# A nanobody against the sheet of a DUF5655 protein

The surface this nanobody covered was a stretch of beta sheet, rich in polar side chains, with a loop beside it offering leucine, proline and isoleucine. It belonged to our target, a DUF5655 domain-containing protein from Alphaproteobacteria. All structures and binding effects here were predicted by computer, and none is an experimental result.

Target sequence: MDRDTDLFVQAFWVKCRDVIRPELDRAVDDLKGAGHDASVSTQEYSPVADQLPDIGPVLTLTVHPKGAPEGRALQFHGDVAKGNLEVIGAGAKAAHRYELAAVDEVVTKREIADWLAVALNHHP

Starting nanobody: QLQLVESGGGLVQAGGSLRLSCTASGSTYIMGWFRQGPGKEREFVAYIRVIDGKTYYADSVKGRFTISRDNAKNTLYLQMNSLKSEDTAVYYCAAIPLEMENKLVWGKGTRVTVSS

Backbone model:
């Protein structure tokens, strides 16, 4: 792994630790309180790990909506080739891309809320 | 435990085509194919990122092989065209379960033989 990739991956996980993961953990608590099962998981960046090239880094929220047959995921991917963060969720029309510095609590809360409205089939 | 079941292997003449299938028993982050030829180490062929269908290929198969997935059936495909004798191998389905970190799960493999 070259040095620029290593530095980006470190910055990605710092952003996850300081901003994204806390918001996901709150969302999991709220979802469980509403009767849904949910979890947070990670995959480390691996240019050759387990013989699969260029895996991760990614932080995933998985939701199992009450009454739904399958779990659905919202993922925060570090795009090491482009040096930015990609937010994509099951059922979303397109990914949203951010510079790491632009990802703050406001952006993170909005991405989670917007996706959950779709993933839970929520139509206020 | 995630289970992977491959099918579609067989004997085919060089220049021919074959499609492999792999059905997964649960949710996955990544599904892909590896192969091991006679006397060779297992090598990466292709994988698909399940959430958005983004694909990645080994250089040796680009333009000849296409990976795809049927989300409703949780089934992975490998379409292999313009087959060469060098493609002779046991092909293994592999996946990373969605909620299990850094765990690669393997199928039993399906045999592909490309004759001259």
């Amino acid at each position: 792994m070259d040095r620029d990739t290593d530095l980006f991956v470190q910055a990605f996980w710092v952003k996850c630790r300081d901003v994204i993961r806390p918001e996901l953990d709150r969302a999991v608590d709220d979802l469980k309180g509403a009767g849904h099962d949910a979890s947070v998981s990670t995959q480390e960046y691996s240019p050759v790990a387990d013989q699969l090239p260029d895996i991760g880094p990614v932080l995933t929220l998985t939701v199992h909506p009450k009454g739904a047959p399958e779990g659905r995921a919202l993922q925060f991917h570090g795009d090491v080739a482009k040096g930015n963060l990609e937010v994509i969720g099951a059922g979303a029309k397109a990914a949203h891309r951010y510079e790491l510095a632009a990802v703050d609590e406001v952006v993170t809360k909005r991405e989670i809320a917007d996706w959950l409205a779709v993933a839970l089939n929520h139509h206020p | 435990q995630l289970q992977l079941v491959e099918s579609g292997g067989g004997l085919v003449q060089a220049g021919g085509s074959l499609r492999l299938s792999c059905t997964a028993s649960g949710s996955t982050y990544i599904m892909g194919w590896f192969r091991q030829g006679p006397g060779k180490e297992r090598e990466f062929v292709a994988y698909i990122r399940v959430i958005d269908g983004k694909t990645y290929y080994a250089d040796s198969v680009k333009g000849r092989f296409t990976i795809s997935r049927d989300n409703a059936k949780n089934t992975l495909y490998l379409q292999m065209n313009s087959l060469k004798s060098e493609d002779t191998a046991v092909y293994y389905c592999a996946a990373i379960p969605l909620e299990m970190e850094n765990k690669l799960v393997w199928g039993k493999g399906t045999r592909v033989t490309v004759s001259s």

Numbering ran sequentially along each chain, with no antibody scheme. Each variant carried a pair of substitutions in the template, meaning the best nanobody so far, and was compared with it.

## The sheet face and its borders

We begin with Y29F and D52S. Binder Y29 lay against target Q43, I55, V58, Q75 and H77, while D52 touched target I88, near the like charge of E86. The variant ranked far worse, and no reliable complex emerged. Removing an apparent charge repulsion evidently did not guarantee a gain.

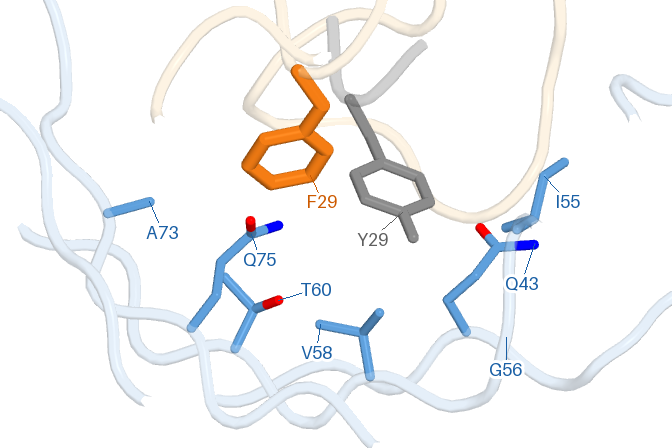
Y29F beside target Q43, I55, V58 and Q75, with the old side chain gray, the new one orange and target residues blue. Each close-up shows one of several predicted models, with close polar atoms joined by dashes; the text goes by what most predictions agree on, which may be fewer bonds.

Next came I96H and E99Q. I96 rested on target L52, and E99 hydrogen-bonded to target S39 and H64 while touching T62. The pair was predicted to impair binding severely, leaving the nanobody's placement uncertain. Histidine may have been too polar beside leucine, or neutral glutamine a weaker hydrogen-bond acceptor.

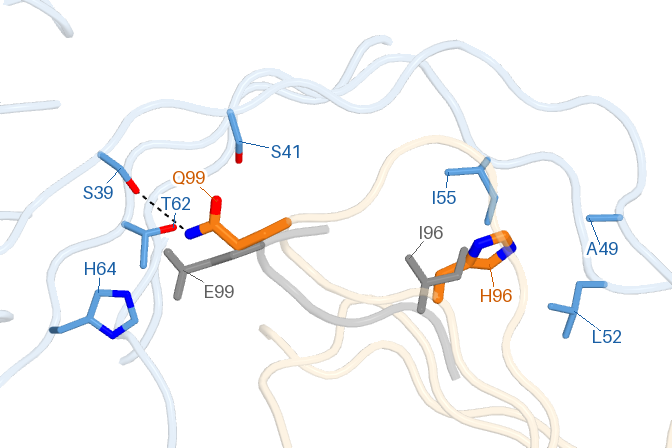
E99Q and I96H with target S39, L52, T62 and H64.

Y29R replaced the tyrosine lying across the sheet, and L104F replaced a leucine touching target L52. This variant also ranked far worse. With no dependable structure, we can only suspect the new charge near target V58 or the bulkier ring.

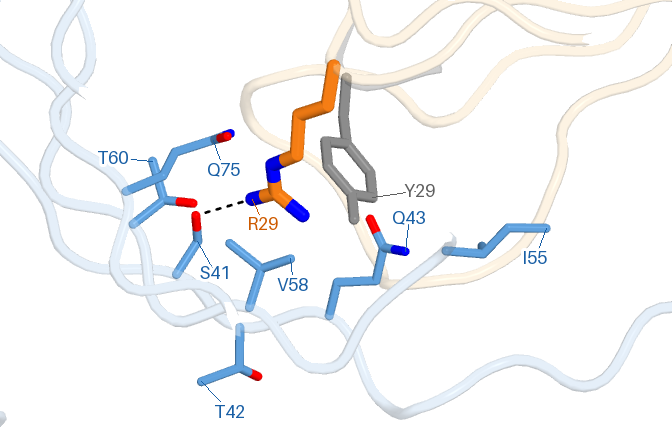
Y29R among target Q43, I55, V58 and Q75.

D52N neutralized the aspartate near target E86, and N102Y changed a residue whose backbone hydrogen-bonded to target Q43. Predicted binding was greatly impaired. The complex could not be modelled with confidence, so the cause stayed open, and the starting design remained the template.

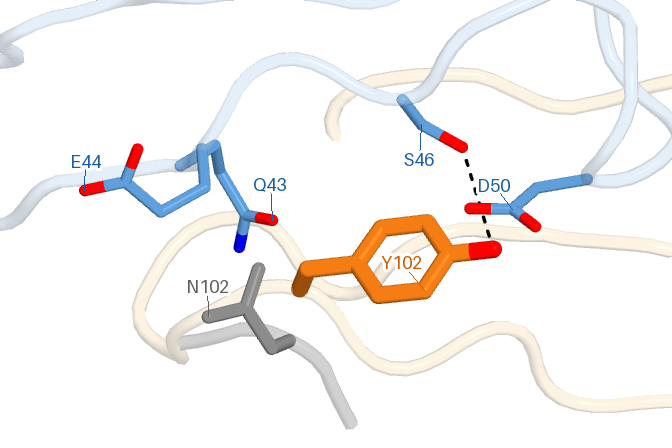
N102Y near target Q43, E44, S46 and D50.

Y29F then returned, alongside M100Y. The old tyrosine spanned the patch around target V58, whereas M100 only grazed target Q43. This variant ranked better and became the template. F29 kept target Q43, V58 and Q75 but lost I55 and H77, and Y100 made no lasting contact, so the contacts did not explain the gain. Phenylalanine was evidently acceptable here, which cast suspicion on its earlier partner, D52S.

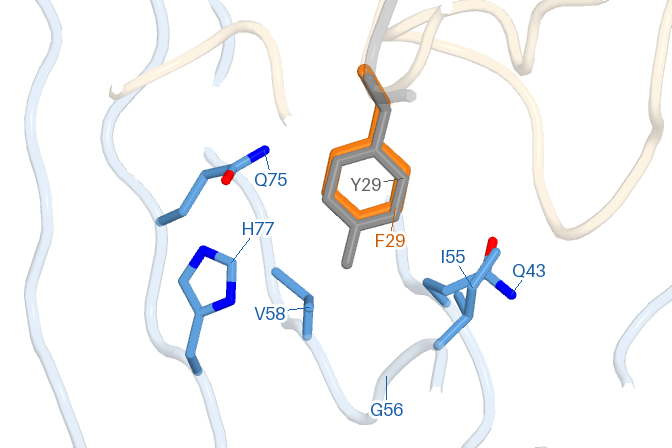
Y29F with target Q43, V58, Q75 and H77.

## Around target L52 and Q43

On the template carrying F29 and Y100 came E101T and L104Y. E101 leaned on target T42, and L104 on target D50 and L52. The result ranked far worse, with no trustworthy binding arrangement. Perhaps tyrosine fitted poorly in the leucine's space, or branched threonine disturbed the binder loop.

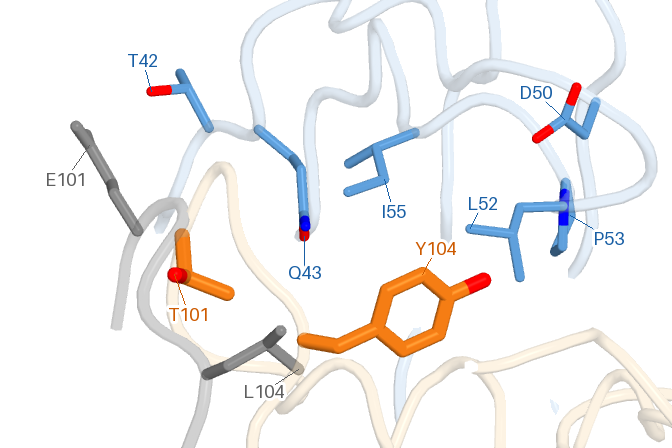
E101T and L104Y near target T42, Q43, D50 and L52.

F29Y restored the hydroxyl to the ring touching target Q43, V58 and Q75, while L104Q made the residue beside target D50 and L52 polar. Together they were predicted to impair binding. Y29 regained target H77 and binder I96 picked up target I55, but Q104 had no stable partner, and binder N102 lost its backbone hydrogen bond to target Q43. Those losses plausibly outweighed the gains.

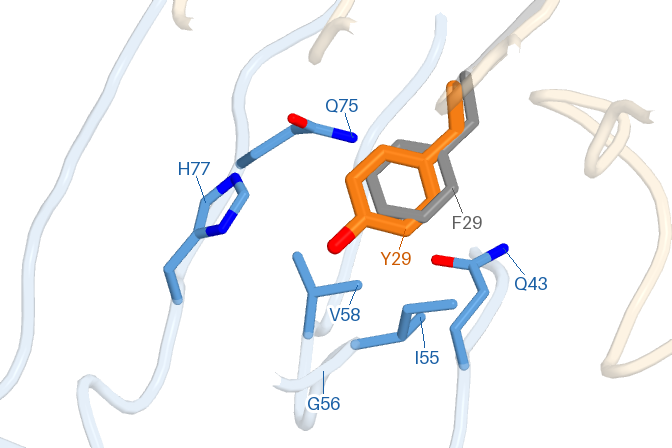
F29Y beside target Q43, V58, Q75 and H77.

Another variant combined R49Q with L104F. R49 lay against target H77 and formed a salt bridge with E86; L104 met target D50 and L52. It ranked much worse and could not be placed reliably. Glutamine could not have preserved the salt bridge, although the ring at 104 was also a suspect.

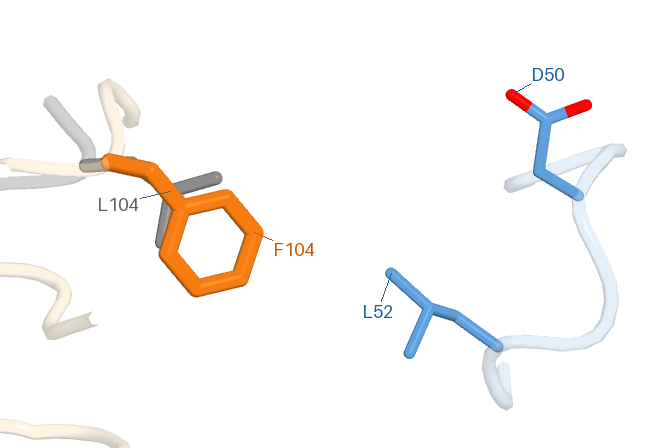
L104F next to target D50 and L52.

Now consider F29M and E101P. The phenylalanine sat on target Q43, V58 and Q75, and the glutamate on target T42. This pair was predicted to improve binding greatly, and both substitutions joined Y100 in the template. M29 retained target Q43 and V58, P101 settled against target S41 and Q43, and binder D52 regained contact with target I88. Proline may have steadied the binder loop, and flexible methionine may have fitted the sheet more easily, but their contributions could not be separated.

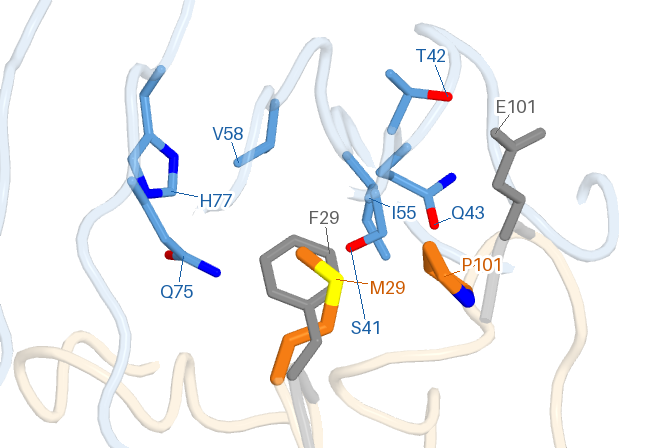
F29M and E101P with target S41, T42, Q43 and V58.

## The polar patch at target S39 and H64

E99H changed the glutamate bonded to target S39 and H64, and K103I changed a lysine with no regular target partner. The variant ranked far worse. H99 still touched target T62 but lost the hydrogen bonds, and I103 stayed unengaged. Binder I96 and N102 gained contacts with target L52 and E44, respectively, apparently too little compensation.

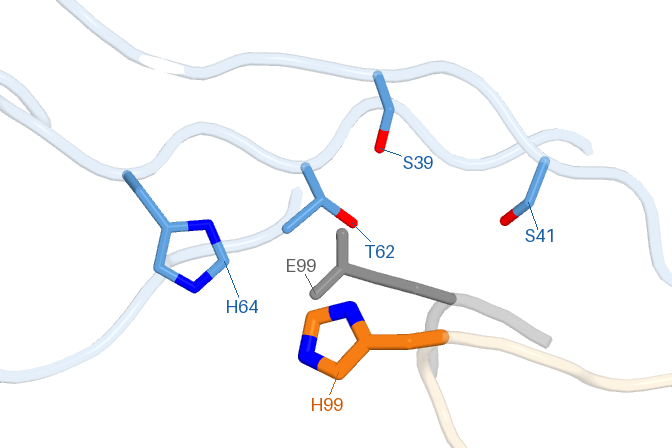
E99H facing target S39, T62 and H64.

E99L put a hydrocarbon side chain in place of that same hydrogen-bonding glutamate, while L104I reshaped the residue on target L52. The prediction was a large impairment of binding, without a credible docked structure. Leucine's inability to form side-chain hydrogen bonds offered one likely reason.

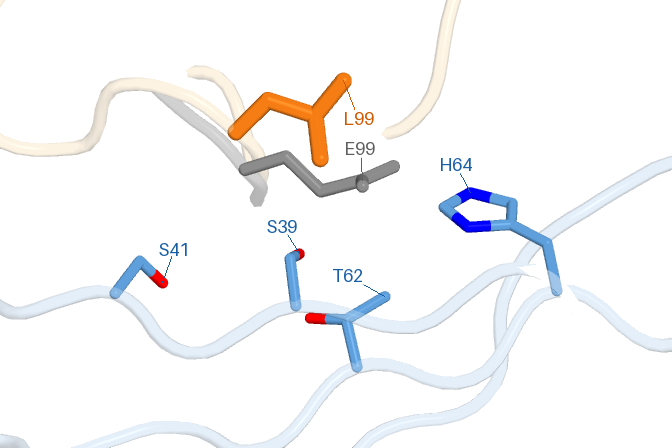
E99L near target S39, S41, T62 and H64.

What about E99D with L104T? These shortened the acid reaching target S39 and H64 and shrank the side chain on target L52. Again the variant ranked far worse, and its position on the target was unresolved. Aspartate kept the charge but may have lacked the reach, and threonine offered less hydrophobic surface.

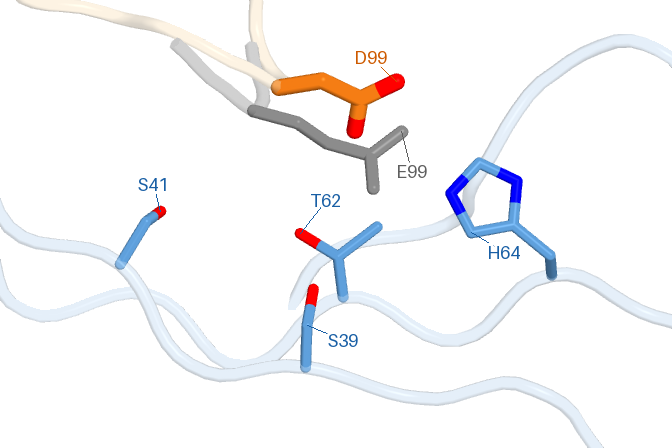
E99D alongside target S39, T62 and H64.

## The flanking loops and target A73

M29Y and L104R replaced the methionine on target Q43 and V58 and the leucine on target L52. They were predicted to impair binding sharply, and no convincing complex formed. Since tyrosine had been accommodated in the starting design, arginine beside a hydrophobic residue seemed the likelier problem.

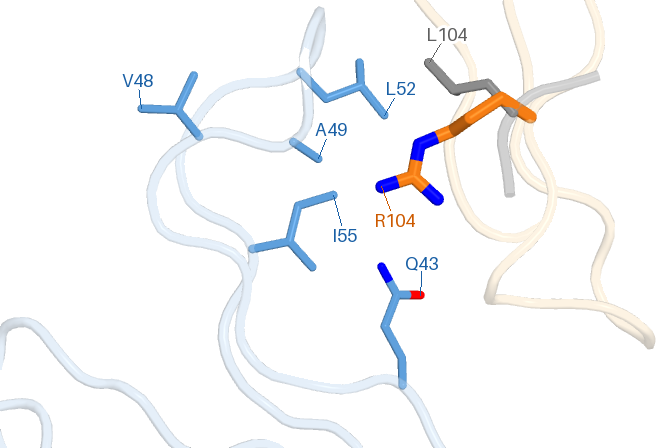
L104R among target V48, A49, L52 and I55.

D52E lengthened the acid touching target I88, and I96M replaced an isoleucine that now only brushed target Q43, L52 and I55. This combination ranked much worse. It yielded no reliable contacts to explain why.

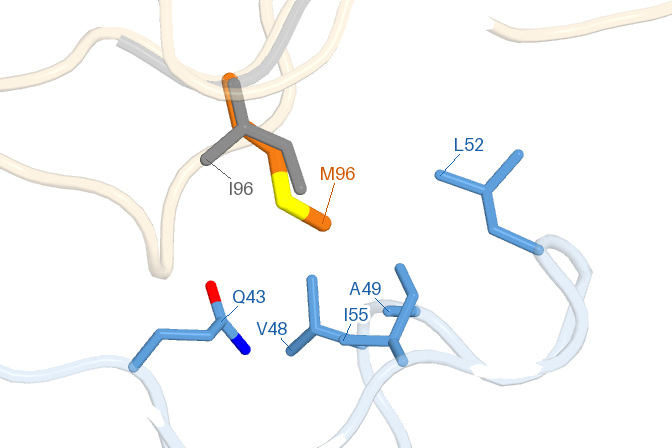
I96M near target Q43, L52 and I55.

L98F was paired with P101S. L98 touched target A73 and hydrogen-bonded through its backbone to target S41, while P101 rested on target S41 and Q43. Modelled binding was badly impaired, and the geometry became uncertain. Crowding by the ring or a looser binder loop could have been responsible.

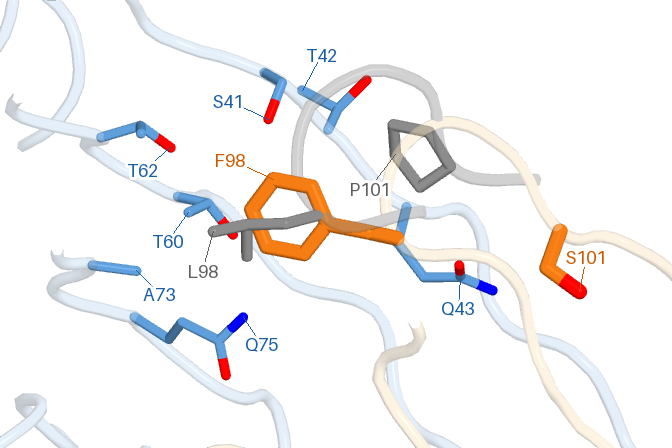
L98F and P101S with target S41, Q43, T62 and A73.

L98F was also tried with S27P, changing the leucine on target A73 and a serine that skimmed target E70 and G71. The variant ranked far worse, again with no secure placement. This pointed toward the shared phenylalanine, though either partner substitution could have done its own harm.

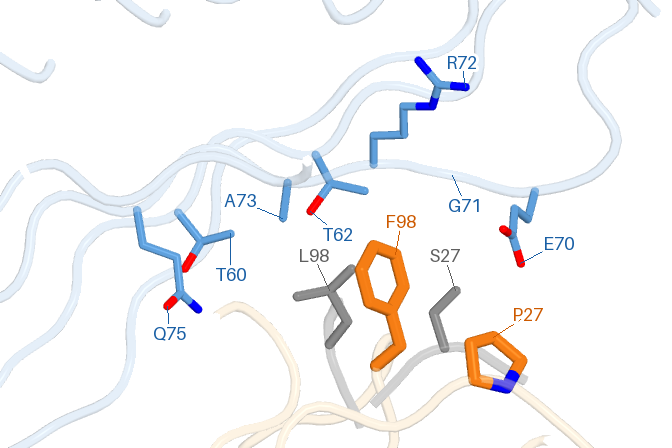
L98F and S27P near target T62, E70, G71 and A73.

## The interface as a whole

The best design carried Y29M, M100Y and E101P. It ranked far better than the start, and its interface was predicted with confidence.

Final nanobody: QLQLVESGGGLVQAGGSLRLSCTASGSTMIMGWFRQGPGKEREFVAYIRVIDGKTYYADSVKGRFTISRDNAKNTLYLQMNSLKSEDTAVYYCAAIPLEYPNKLVWGKGTRVTVSS

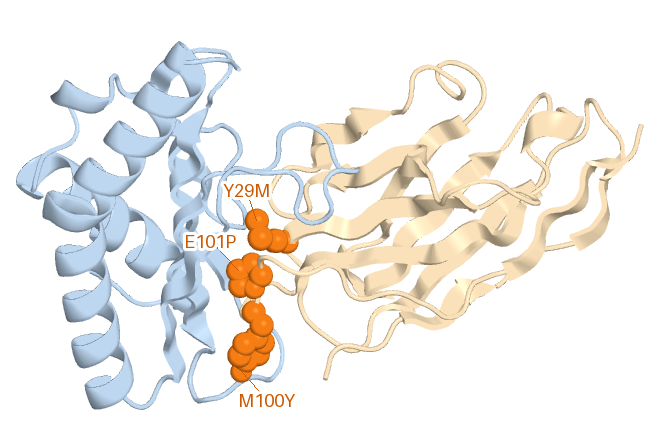
The final complex, with the target pale blue, the binder pale orange and side chains differing from the start as orange spheres.

So what did this target want? On its sheet, the predictions favored methionine at binder position 29 together with proline at 101, both touching target Q43, with binder N102 hydrogen-bonding nearby. They favored glutamate at 99 for target S39 and H64, leucine at 98 against target A73, and arginine at 49 opposite target E86. Binder Y100 was retained without a clear contact role.

The target loop from L52 to I55 was held by hydrophobic and aromatic side chains: binder L104, plus I30, F34, F44 and Y47. The latter four were never varied, nor was binder I51, which covered the area around target I88.

The predictions argued against replacing binder E99, even with aspartate; exchanging L104 for aromatic, polar, charged or differently branched residues; enlarging L98; and altering R49, D52, I96 or N102. Because substitutions always came in pairs, these preferences remained inferences, best supported at positions 99 and 104.